# Side-chain swaps in a minibinder against a Sphingomonas DUF4287 domain-containing protein

Target sequence: MAQAQYSDEAIAAATGRTWPEWRQLLDGIDAAKLSHKDIAAKLHSEHGVPGWWSQMLTVEYERAIGRRVIGQTCTGDFSAAATRTLPGDKDAAIAAWRAAVAGMDTFDGVPFAGPPRESSTEKWRYWRVDLADGTKVTAMGSDKAPGKAGLAVNHDKLADADAVARWKGYWGPFLKGVGG

Starting minibinder: SQEDEDALFLRQLFLMMLRRMMRAIRRVGPGNKKAQARIAKRYPEQFDEWMEKLYAGEMTREEIMAEFMQQ

Backbone model:
């Protein structure tokens, strides 16, 4: 899949070895007993493989040994995201979000666990709320170009892929209504 | 742990970026080898930059996702 896009020459130029050589090295250290995180870190830290290629080689190795979805078994590791471009700057974008959520105390029937909180850095404008189900919603405004801003929603700590699908279906249409 | 959450995020980001890169390469077509090569170089470079900023604490996972989704 990723290997079909890149030749062995390209892999070797970027990483120092061809794919068959990496496969042999990883088999030789019994990498099948290592997590995705540990394989990627070993390639990066010990073998000097750049980050993208450390991920690429790890994913290809996991597919080659038949590994399933190890990292997706962690409760609360899933997230849903949605974005929209709005006119104005980041302050206008977060203000439009604030107006859209004003007076709300649930999202899709899930109650807020506490009051929303706002904060800022030089680049970002944040709005955050915790929900009663233990998930977290973060809205973020940023400048994209003169007169254009990005508004992003991240809904984190979701339990599984079904929750991701549910919340993507909620946030997409919700964002279309922000700012008219 | 934080390290485990970052690792899972980077795996997810990599897979999303790989999918987007493949779509971009298909869109420019097989006859435009220069454009294909530029795309195949740009995505790894952007990923590496985000990974370094994440580890350095210069960007959060949410900020990286927001930038990715807005591109």
């Amino acid at each position: 899949m990723a290997q079909a896009q890149y030749s062995d020459e390209a892999i070797a130029a970027a990483t120092g070895r061809t794919w068959p050589e990496w496969r042999q090295l990883l088999d030789g250290i019994d990498a099948a007993k290592l997590s995705h995180k540990d394989i990627a870190a070993k390639l990066h830290s010990e073998h000097g493989v750049p980050g993208w290629w450390s991920q690429m080689l790890t994913v290809e190795y996991e597919r080659a040994i038949g590994r399933r979805v190890i990292g997706q078994t962690c409760t609360g590791d899933f997230s849903a995201a949605a974005t929209r471009t709005l006119p104005g700057d980041k302050d206008a974008a977060i203000a439009a979000w604030r107006a859209a959520v004003a007076g709300m105390d649930t999202f899709d029937g899930v109650p807020f666990a506490g009051p929303p909180r706002e904060s800022s850095t030089e680049k970002w404008r944040y709005w955050r709320v915790d929900l009663a189900d233990g998930t977290k919603v973060t809205a973020m405004g940023s400048d994209k170009a003169p007169g254009k801003a990005g508004l992003a929603v991240n809904h984190d700590k979701l339990a599984d892929a079904d929750a991701v699908a549910r919340w993507k279906g909620y946030w997409g249409p919700f964002l279309k209504g922000v700012g008219g | 742990s934080q390290e485990d959450e970052d690792a899972l995020f980077l795996r997810q980001l990599f897979l999303m970026m790989l999918r987007r890169m493949m779509r971009a390469i298909r869109r420019v077509g097989p006859g435009n080898k220069k454009a294909q090569a530029r795309i195949a170089k740009r995505y790894p470079e952007q990923f590496d930059e985000w990974m370094e900023k994440l580890y350095a604490g210069e960007m959060t996972r949410e900020e990286i996702m927001a930038e990715f989704m807005q591109q």

All structures and binding outcomes here were computed, not measured.

## P to A at position 44, F to V at 47, A to G at 66

In the binder's second helix, P44 touched target W52, and F47 lay against target G51, W52 and Q55. Third-helix A66 met target W124 and M140. When these swaps entered the starting design, the first parent sequence, predicted binding weakened, and they were discarded.

A44 kept its contact, but V47 reached only W52 and G66 hardly met its partners. Lost packing was a plausible cause, though no single swap could be blamed.

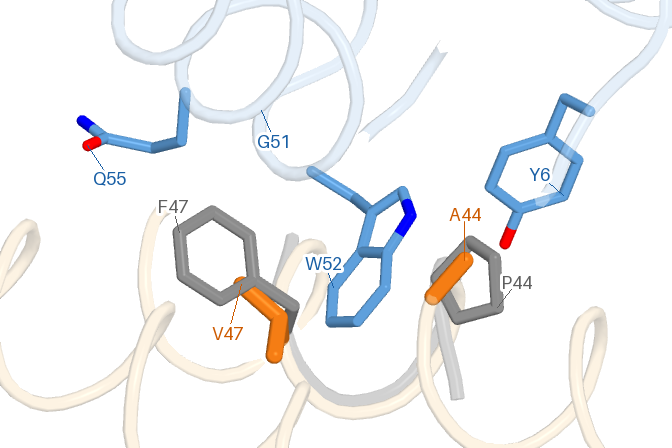
F to V at 47 and P to A at 44 near target G51, W52 and Q55, with old side chains gray, new ones orange and target residues blue. The close-ups each come from a single predicted structure, whose polar contacts are dashed; the text counts only contacts that most of the models share.

## M to L at position 22, P to D at 44

First-helix M22 rested on target Q5, and P44 on target W52. Predicted binding held steady, so the parent sequence stayed. Both replacements kept those partners, suggesting that neither contact required a particular side chain.

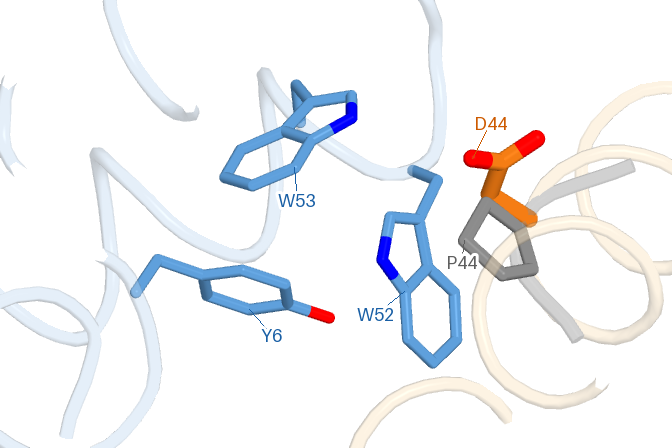
P to D at 44, with target Y6, W52 and W53.

## L to F at position 18, M to V at 51

Binder L18, in the first helix, touched target W52, while binder M51, in the second, touched target G51. With these swaps, modelled binding stayed put, and neither was kept. F18 also reached target M1 and M56, but the shorter V51 lost steady contact. The effects may have cancelled, or both may have been small.

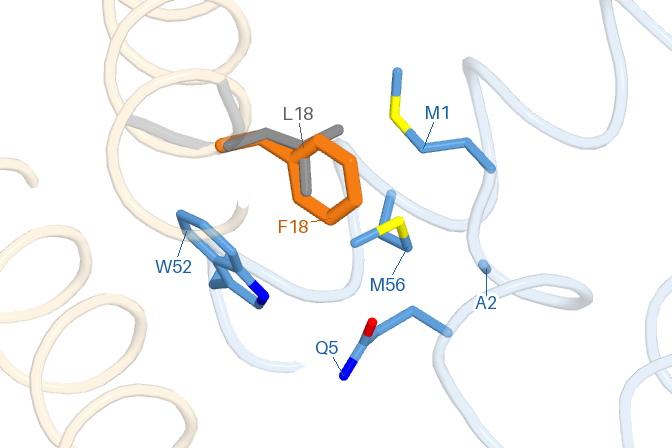
L to F at 18, with target M1, W52 and M56.

## R to Y at position 11, I to L at 25, F to Y at 47

First-helix R11 packed against and hydrogen-bonded to target H36, and formed a salt bridge with target E62. Binder I25 grazed target Q5, and F47 covered target G51, W52 and Q55. The prediction was for unchanged binding, and the parent sequence remained.

Y11 lay against H36 and Q55, Y47 added a hydrogen bond to Q55, and L25 remained peripheral. These additions may have offset the arginine's lost bonds.

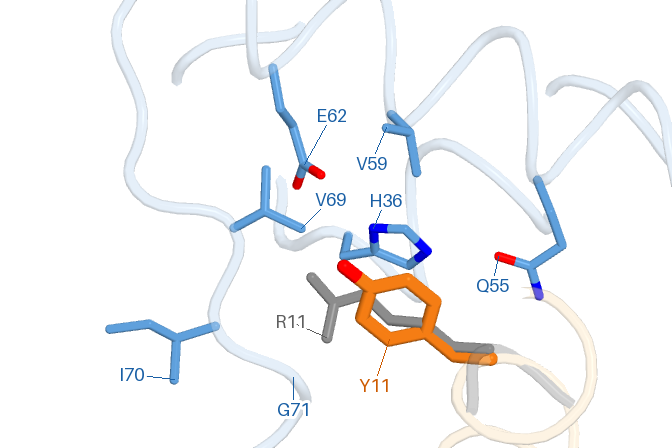
R to Y at 11, with target H36, Q55 and E62.

## D to Q at position 4, L to R at 15

In the first helix, D4 formed a salt bridge with target K37, and L15 touched target V59. Introducing both swaps left computed binding essentially unchanged, and they were dropped. Q4 barely reached K37, and R15 leaned on target I70 instead of V59. The salt bridge appeared dispensable, perhaps because binder E3 also paired with K37.

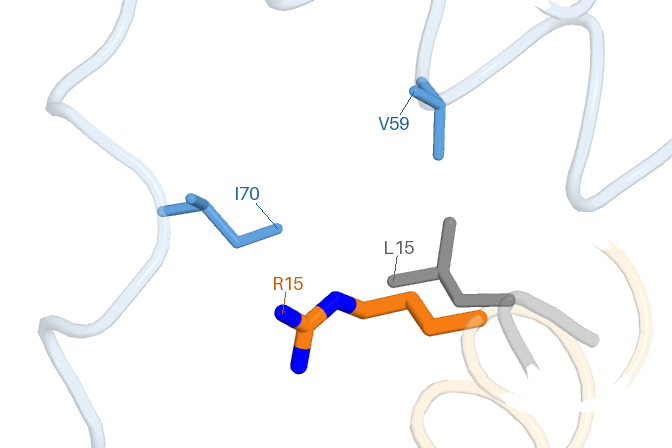
L to R at 15, with target V59 and I70.

## R to Q at position 11, M to I at 17

Binder R11 engaged target H36 and E62, and first-helix M17 touched target W52. Binding was predicted to match that of the parent sequence, which was retained. I17 still met W52. Q11 preserved the packing and hydrogen bond at H36 without the salt bridge, suggesting that the charge contributed little.

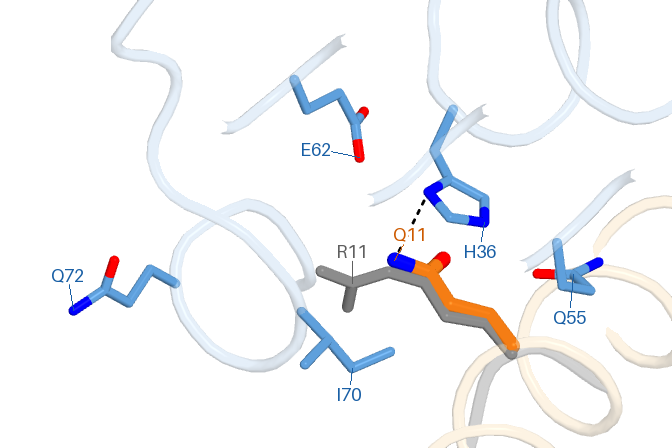
R to Q at 11, with target H36 and E62.

## R to Y at position 11

Here the binder arginine that contacted target H36 and E62 was replaced on its own. Predicted binding went neither up nor down, and the swap was set aside. Y11 packed against target H36 and I70 and hydrogen-bonded to the I70 backbone, apparently an even trade for the arginine's interactions.

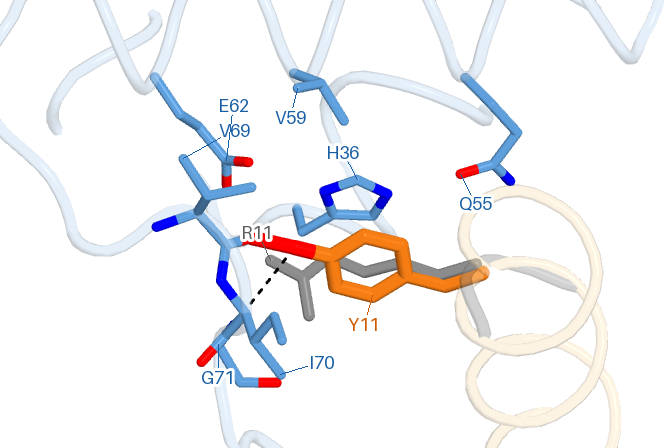
R to Y at 11, with target H36, E62 and I70.

## L to Y at position 15, A to R at 24, W to Y at 50

Binder L15 touched target V59, whereas first-helix A24 and second-helix W50 had no steady target partner. The variant was predicted to bind like the parent sequence and was not adopted. Y15 still met only V59, and the other two stayed clear of the target, which probably explained the indifference.

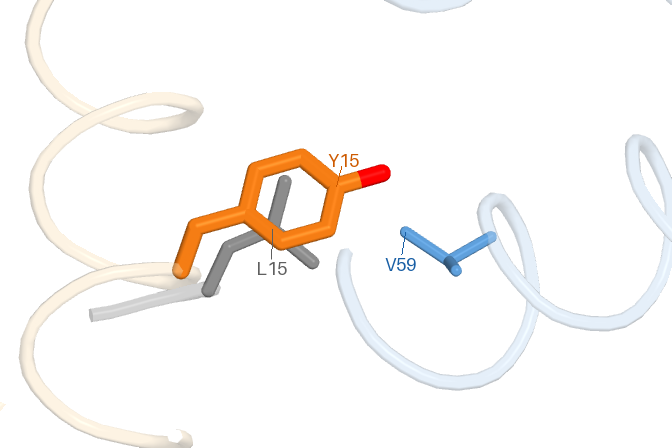
L to Y at 15, with target V59.

## R to K at position 11

This swap kept the positive charge of binder R11, the partner of target H36 and E62. Once lysine was introduced, modelled binding was essentially unchanged, and arginine stayed. K11 packed against H36 but made neither the hydrogen bond nor the salt bridge. Contact with H36, common to every residue tried here, seemed sufficient.

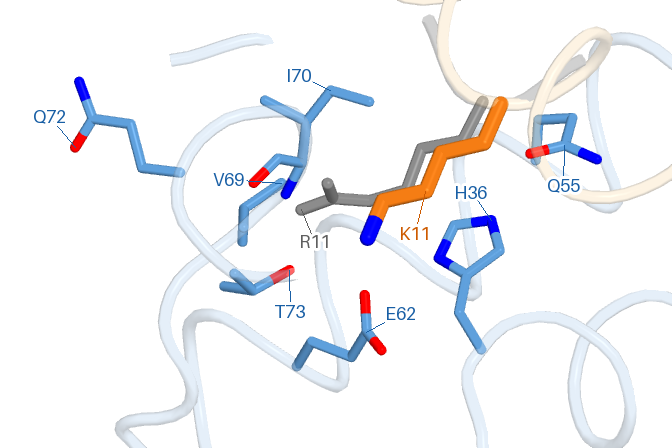
R to K at 11, with target H36 and E62.

## R to T at position 11, P to W at 44, E to T at 62

Binder R11 contacted target H36 and E62, and P44 touched target W52. The binder's own E62, in the third helix, lay against target M140 and N154, near the like-charged target D156. Computed binding held level, so the parent sequence stood.

T11 retained H36, and W44 spread across target Y6, W52 and W53. T62 shed the charge, added target T138 and formed a backbone hydrogen bond with N154. The contacts did not explain why no benefit followed.

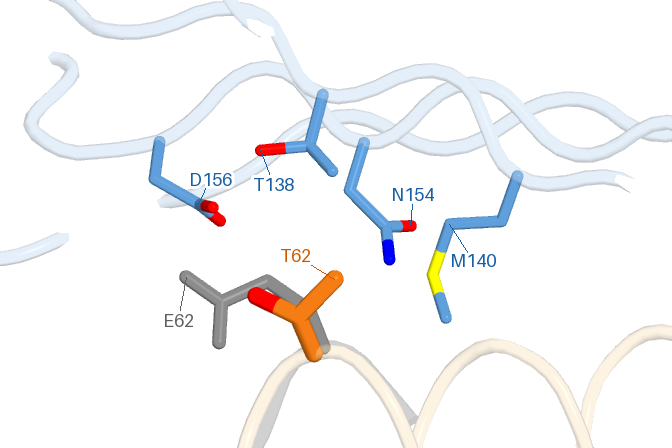
E to T at 62, with target T138, M140, N154 and D156.

## R to Y at position 11, Q to M at 70

Binder R11 engaged target H36 and E62. Near the end of the third helix, Q70 touched target G150, hydrogen-bonded to target S142 and made a backbone hydrogen bond with target K144. With both swaps, predicted binding went up, and this variant became the parent sequence.

Y11 met target H36, V59 and I70, again bonding to the I70 backbone. M70 lay across target T83, G150, L151 and A152. Because tyrosine alone had been neutral, methionine was the likelier source of the gain. Its flexible, nonpolar chain probably suited these strands better than an amide, whose hydrogen bonds compete with water.

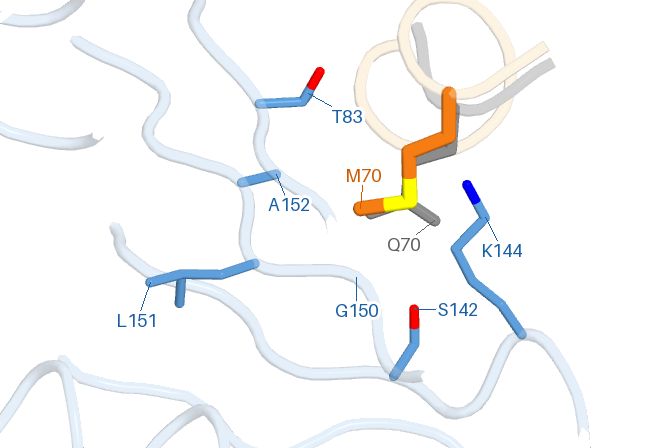
Q to M at 70, with target T83, G150, L151 and A152.

## Y to R at position 11, L to M at 15, L to M at 18

In the new parent sequence, Y11 touched target H36, V59 and I70, L15 touched I70, and L18 met target M1, W52 and M56. The predicted result was no change in binding, and the swaps were dropped.

R11 regained its salt bridge with target E62, M15 met V59, and M18 met target Y6 and W52. That the earlier gain survived without tyrosine again pointed to binder M70.

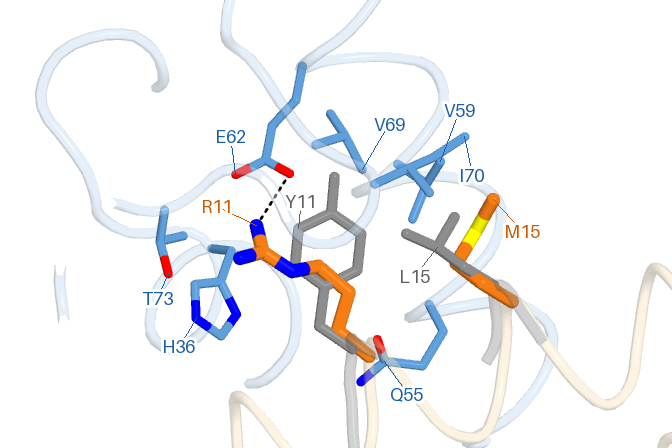
Y to R at 11 and L to M at 15, with target H36, V59, E62 and I70.

## A to F at position 66

Binder A66 presented only a methyl group to target W124 and M140. When phenylalanine took its place, predicted binding improved, and the swap was carried forward.

F66 kept both partners and extended over target G141, S142, G150, L151 and A152, while binder M70 gave up A152. The small target side chains evidently left room for a ring, which probably buried surface that alanine could not reach. This reading also fitted the poor contact made by glycine in the first variant.

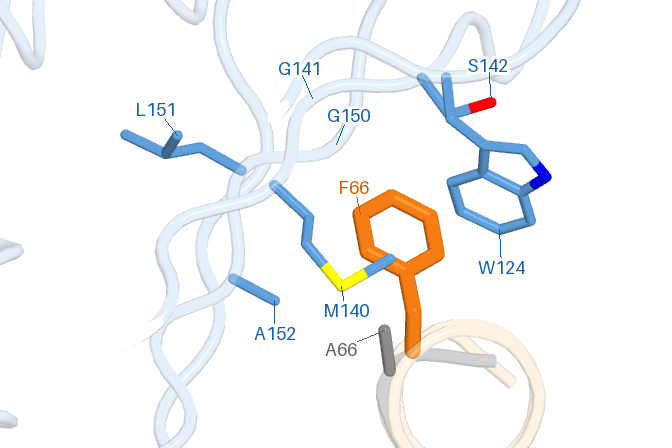
A to F at 66, with target W124, M140, S142, G150 and A152.

## F to Y at position 47

Binder F47 lay against target G51, W52 and Q55. With a hydroxyl added to its ring, computed binding held steady, and the parent sequence kept phenylalanine. Y47 preserved the packing and hydrogen-bonded to Q55, while binder F14 lost target V59. The new bond perhaps did little more than replace one with water.

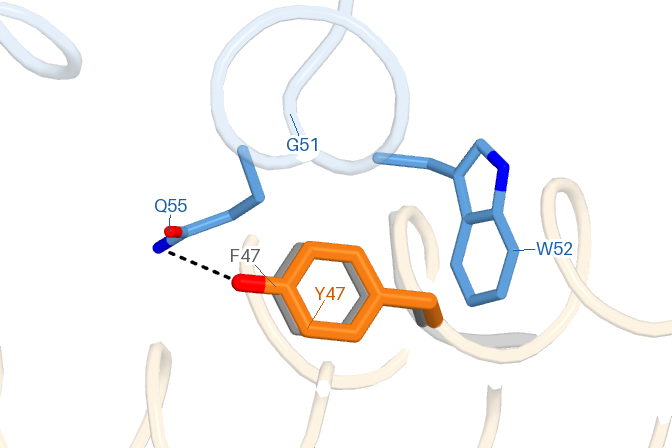
F to Y at 47, with target G51, W52 and Q55.

## P to E at position 44

Binder P44 still rested on target W52. With glutamate there, predicted binding stayed where it was, and proline was retained. E44 touched both W52 and target W53. As with aspartate and tryptophan earlier, the position seemed tolerant but offered no advantage.

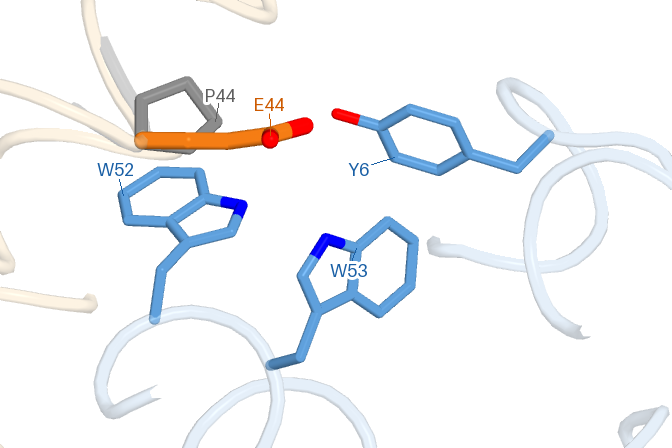
P to E at 44, with target Y6, W52 and W53.

## L to N at position 18

Binder L18 packed against target W52 and M56. Binding was modelled as unchanged, and the swap was not taken up. The polar N18 kept W52 but lost M56. Together with the phenylalanine and methionine variants, this suggested that contacts beyond W52 counted for little at this position.

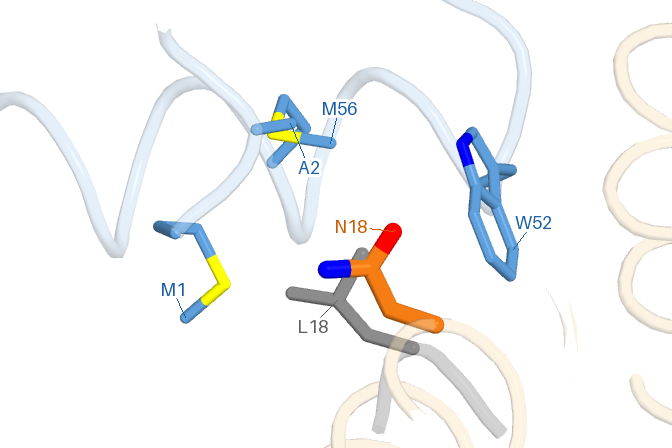
L to N at 18, with target W52 and M56.

## D to N at position 48

Second-helix D48 hydrogen-bonded to the backbone of target G51 and W52. Introducing asparagine left predicted binding much the same, so aspartate stayed. N48 made the same bonds, implying that a well-placed acceptor mattered more than a negative charge.

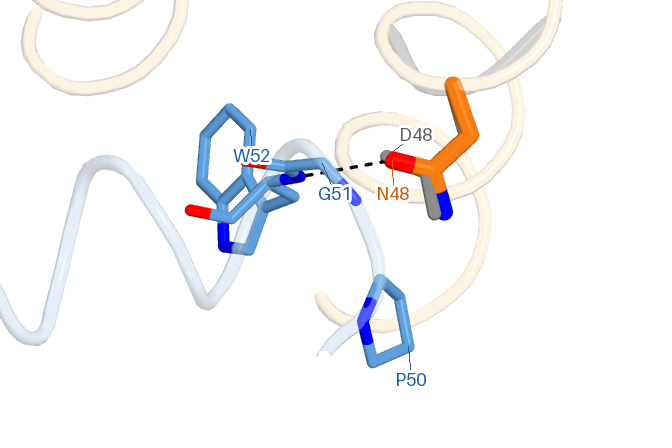
D to N at 48, with target P50, G51 and W52.

## L to H at position 8, F to Y at 47, E to Q at 62

First-helix L8 touched target D77, and F47 covered target G51, W52 and Q55. Binder E62 lay on target M140, close to the negative charge of target D156. Predicted binding improved over the parent sequence, and all three swaps were kept.

H8 stayed against D77, and Y47 again hydrogen-bonded to Q55. Q62 packed against M140 and target N154 and hydrogen-bonded to D156. Turning repulsion into a hydrogen bond was a plausible benefit, although merely removing the charge had not helped in the earlier threonine variant. Y47 had been neutral alone, and H8 and Q62 were never tested separately, so the credit remained shared.

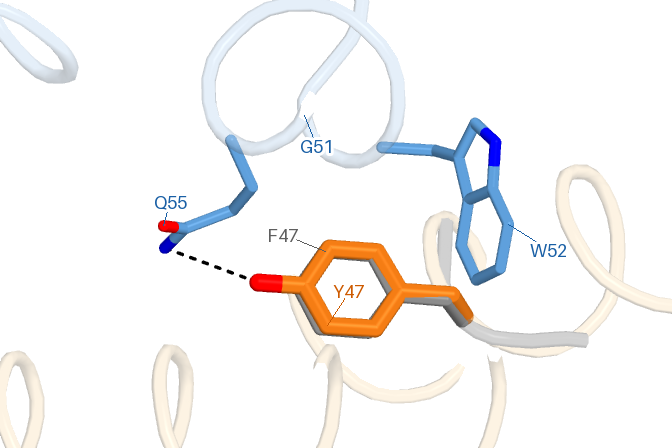
F to Y at 47, with target G51, W52 and Q55.

## The final design

The last variant was the best overall, predicted to bind far better than the starting design and with a confidently modelled interface. It carried H8, Y11, Y47, Q62, F66 and M70.

Final sequence: SQEDEDAHFLYQLFLMMLRRMMRAIRRVGPGNKKAQARIAKRYPEQYDEWMEKLYAGEMTRQEIMFEFMMQ

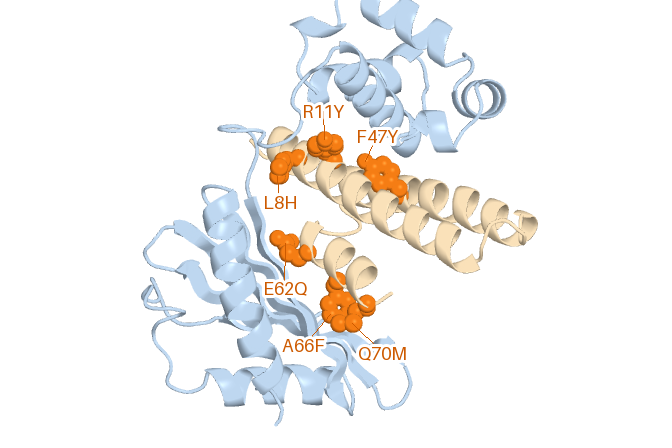
The final complex, with the target pale blue, the binder pale orange and side chains that differ from the start as orange spheres.

## What this target wants from a binder

The predictions favored large nonpolar side chains against the target's strands. The clearest case was phenylalanine at binder position 66, spanning target W124, M140 and A152, followed by methionine at 70, over target T83 and G150. Binder E63 and M69 flanked these contacts but were never varied. A neutral amide at 62, able to bond with target D156, belonged to the best combination.

On the target's helical side, the favored designs surrounded W52 with binder residues 14, 17, 18, 21, 44 and 47. They kept an aromatic ring at 47 and a hydrogen-bond acceptor at 48. Positions 11, 15, 18 and 44 accepted varied chemistry, and the salt bridges from 4 and 11 appeared optional.

The predictions argued against shrinking 44, 47 and 66 together and, more tentatively, against placing an acid beside target D156. Extra contacts alone often brought no predicted gain, and the strongest evidence favored filling the open surface beside target W124 and M140.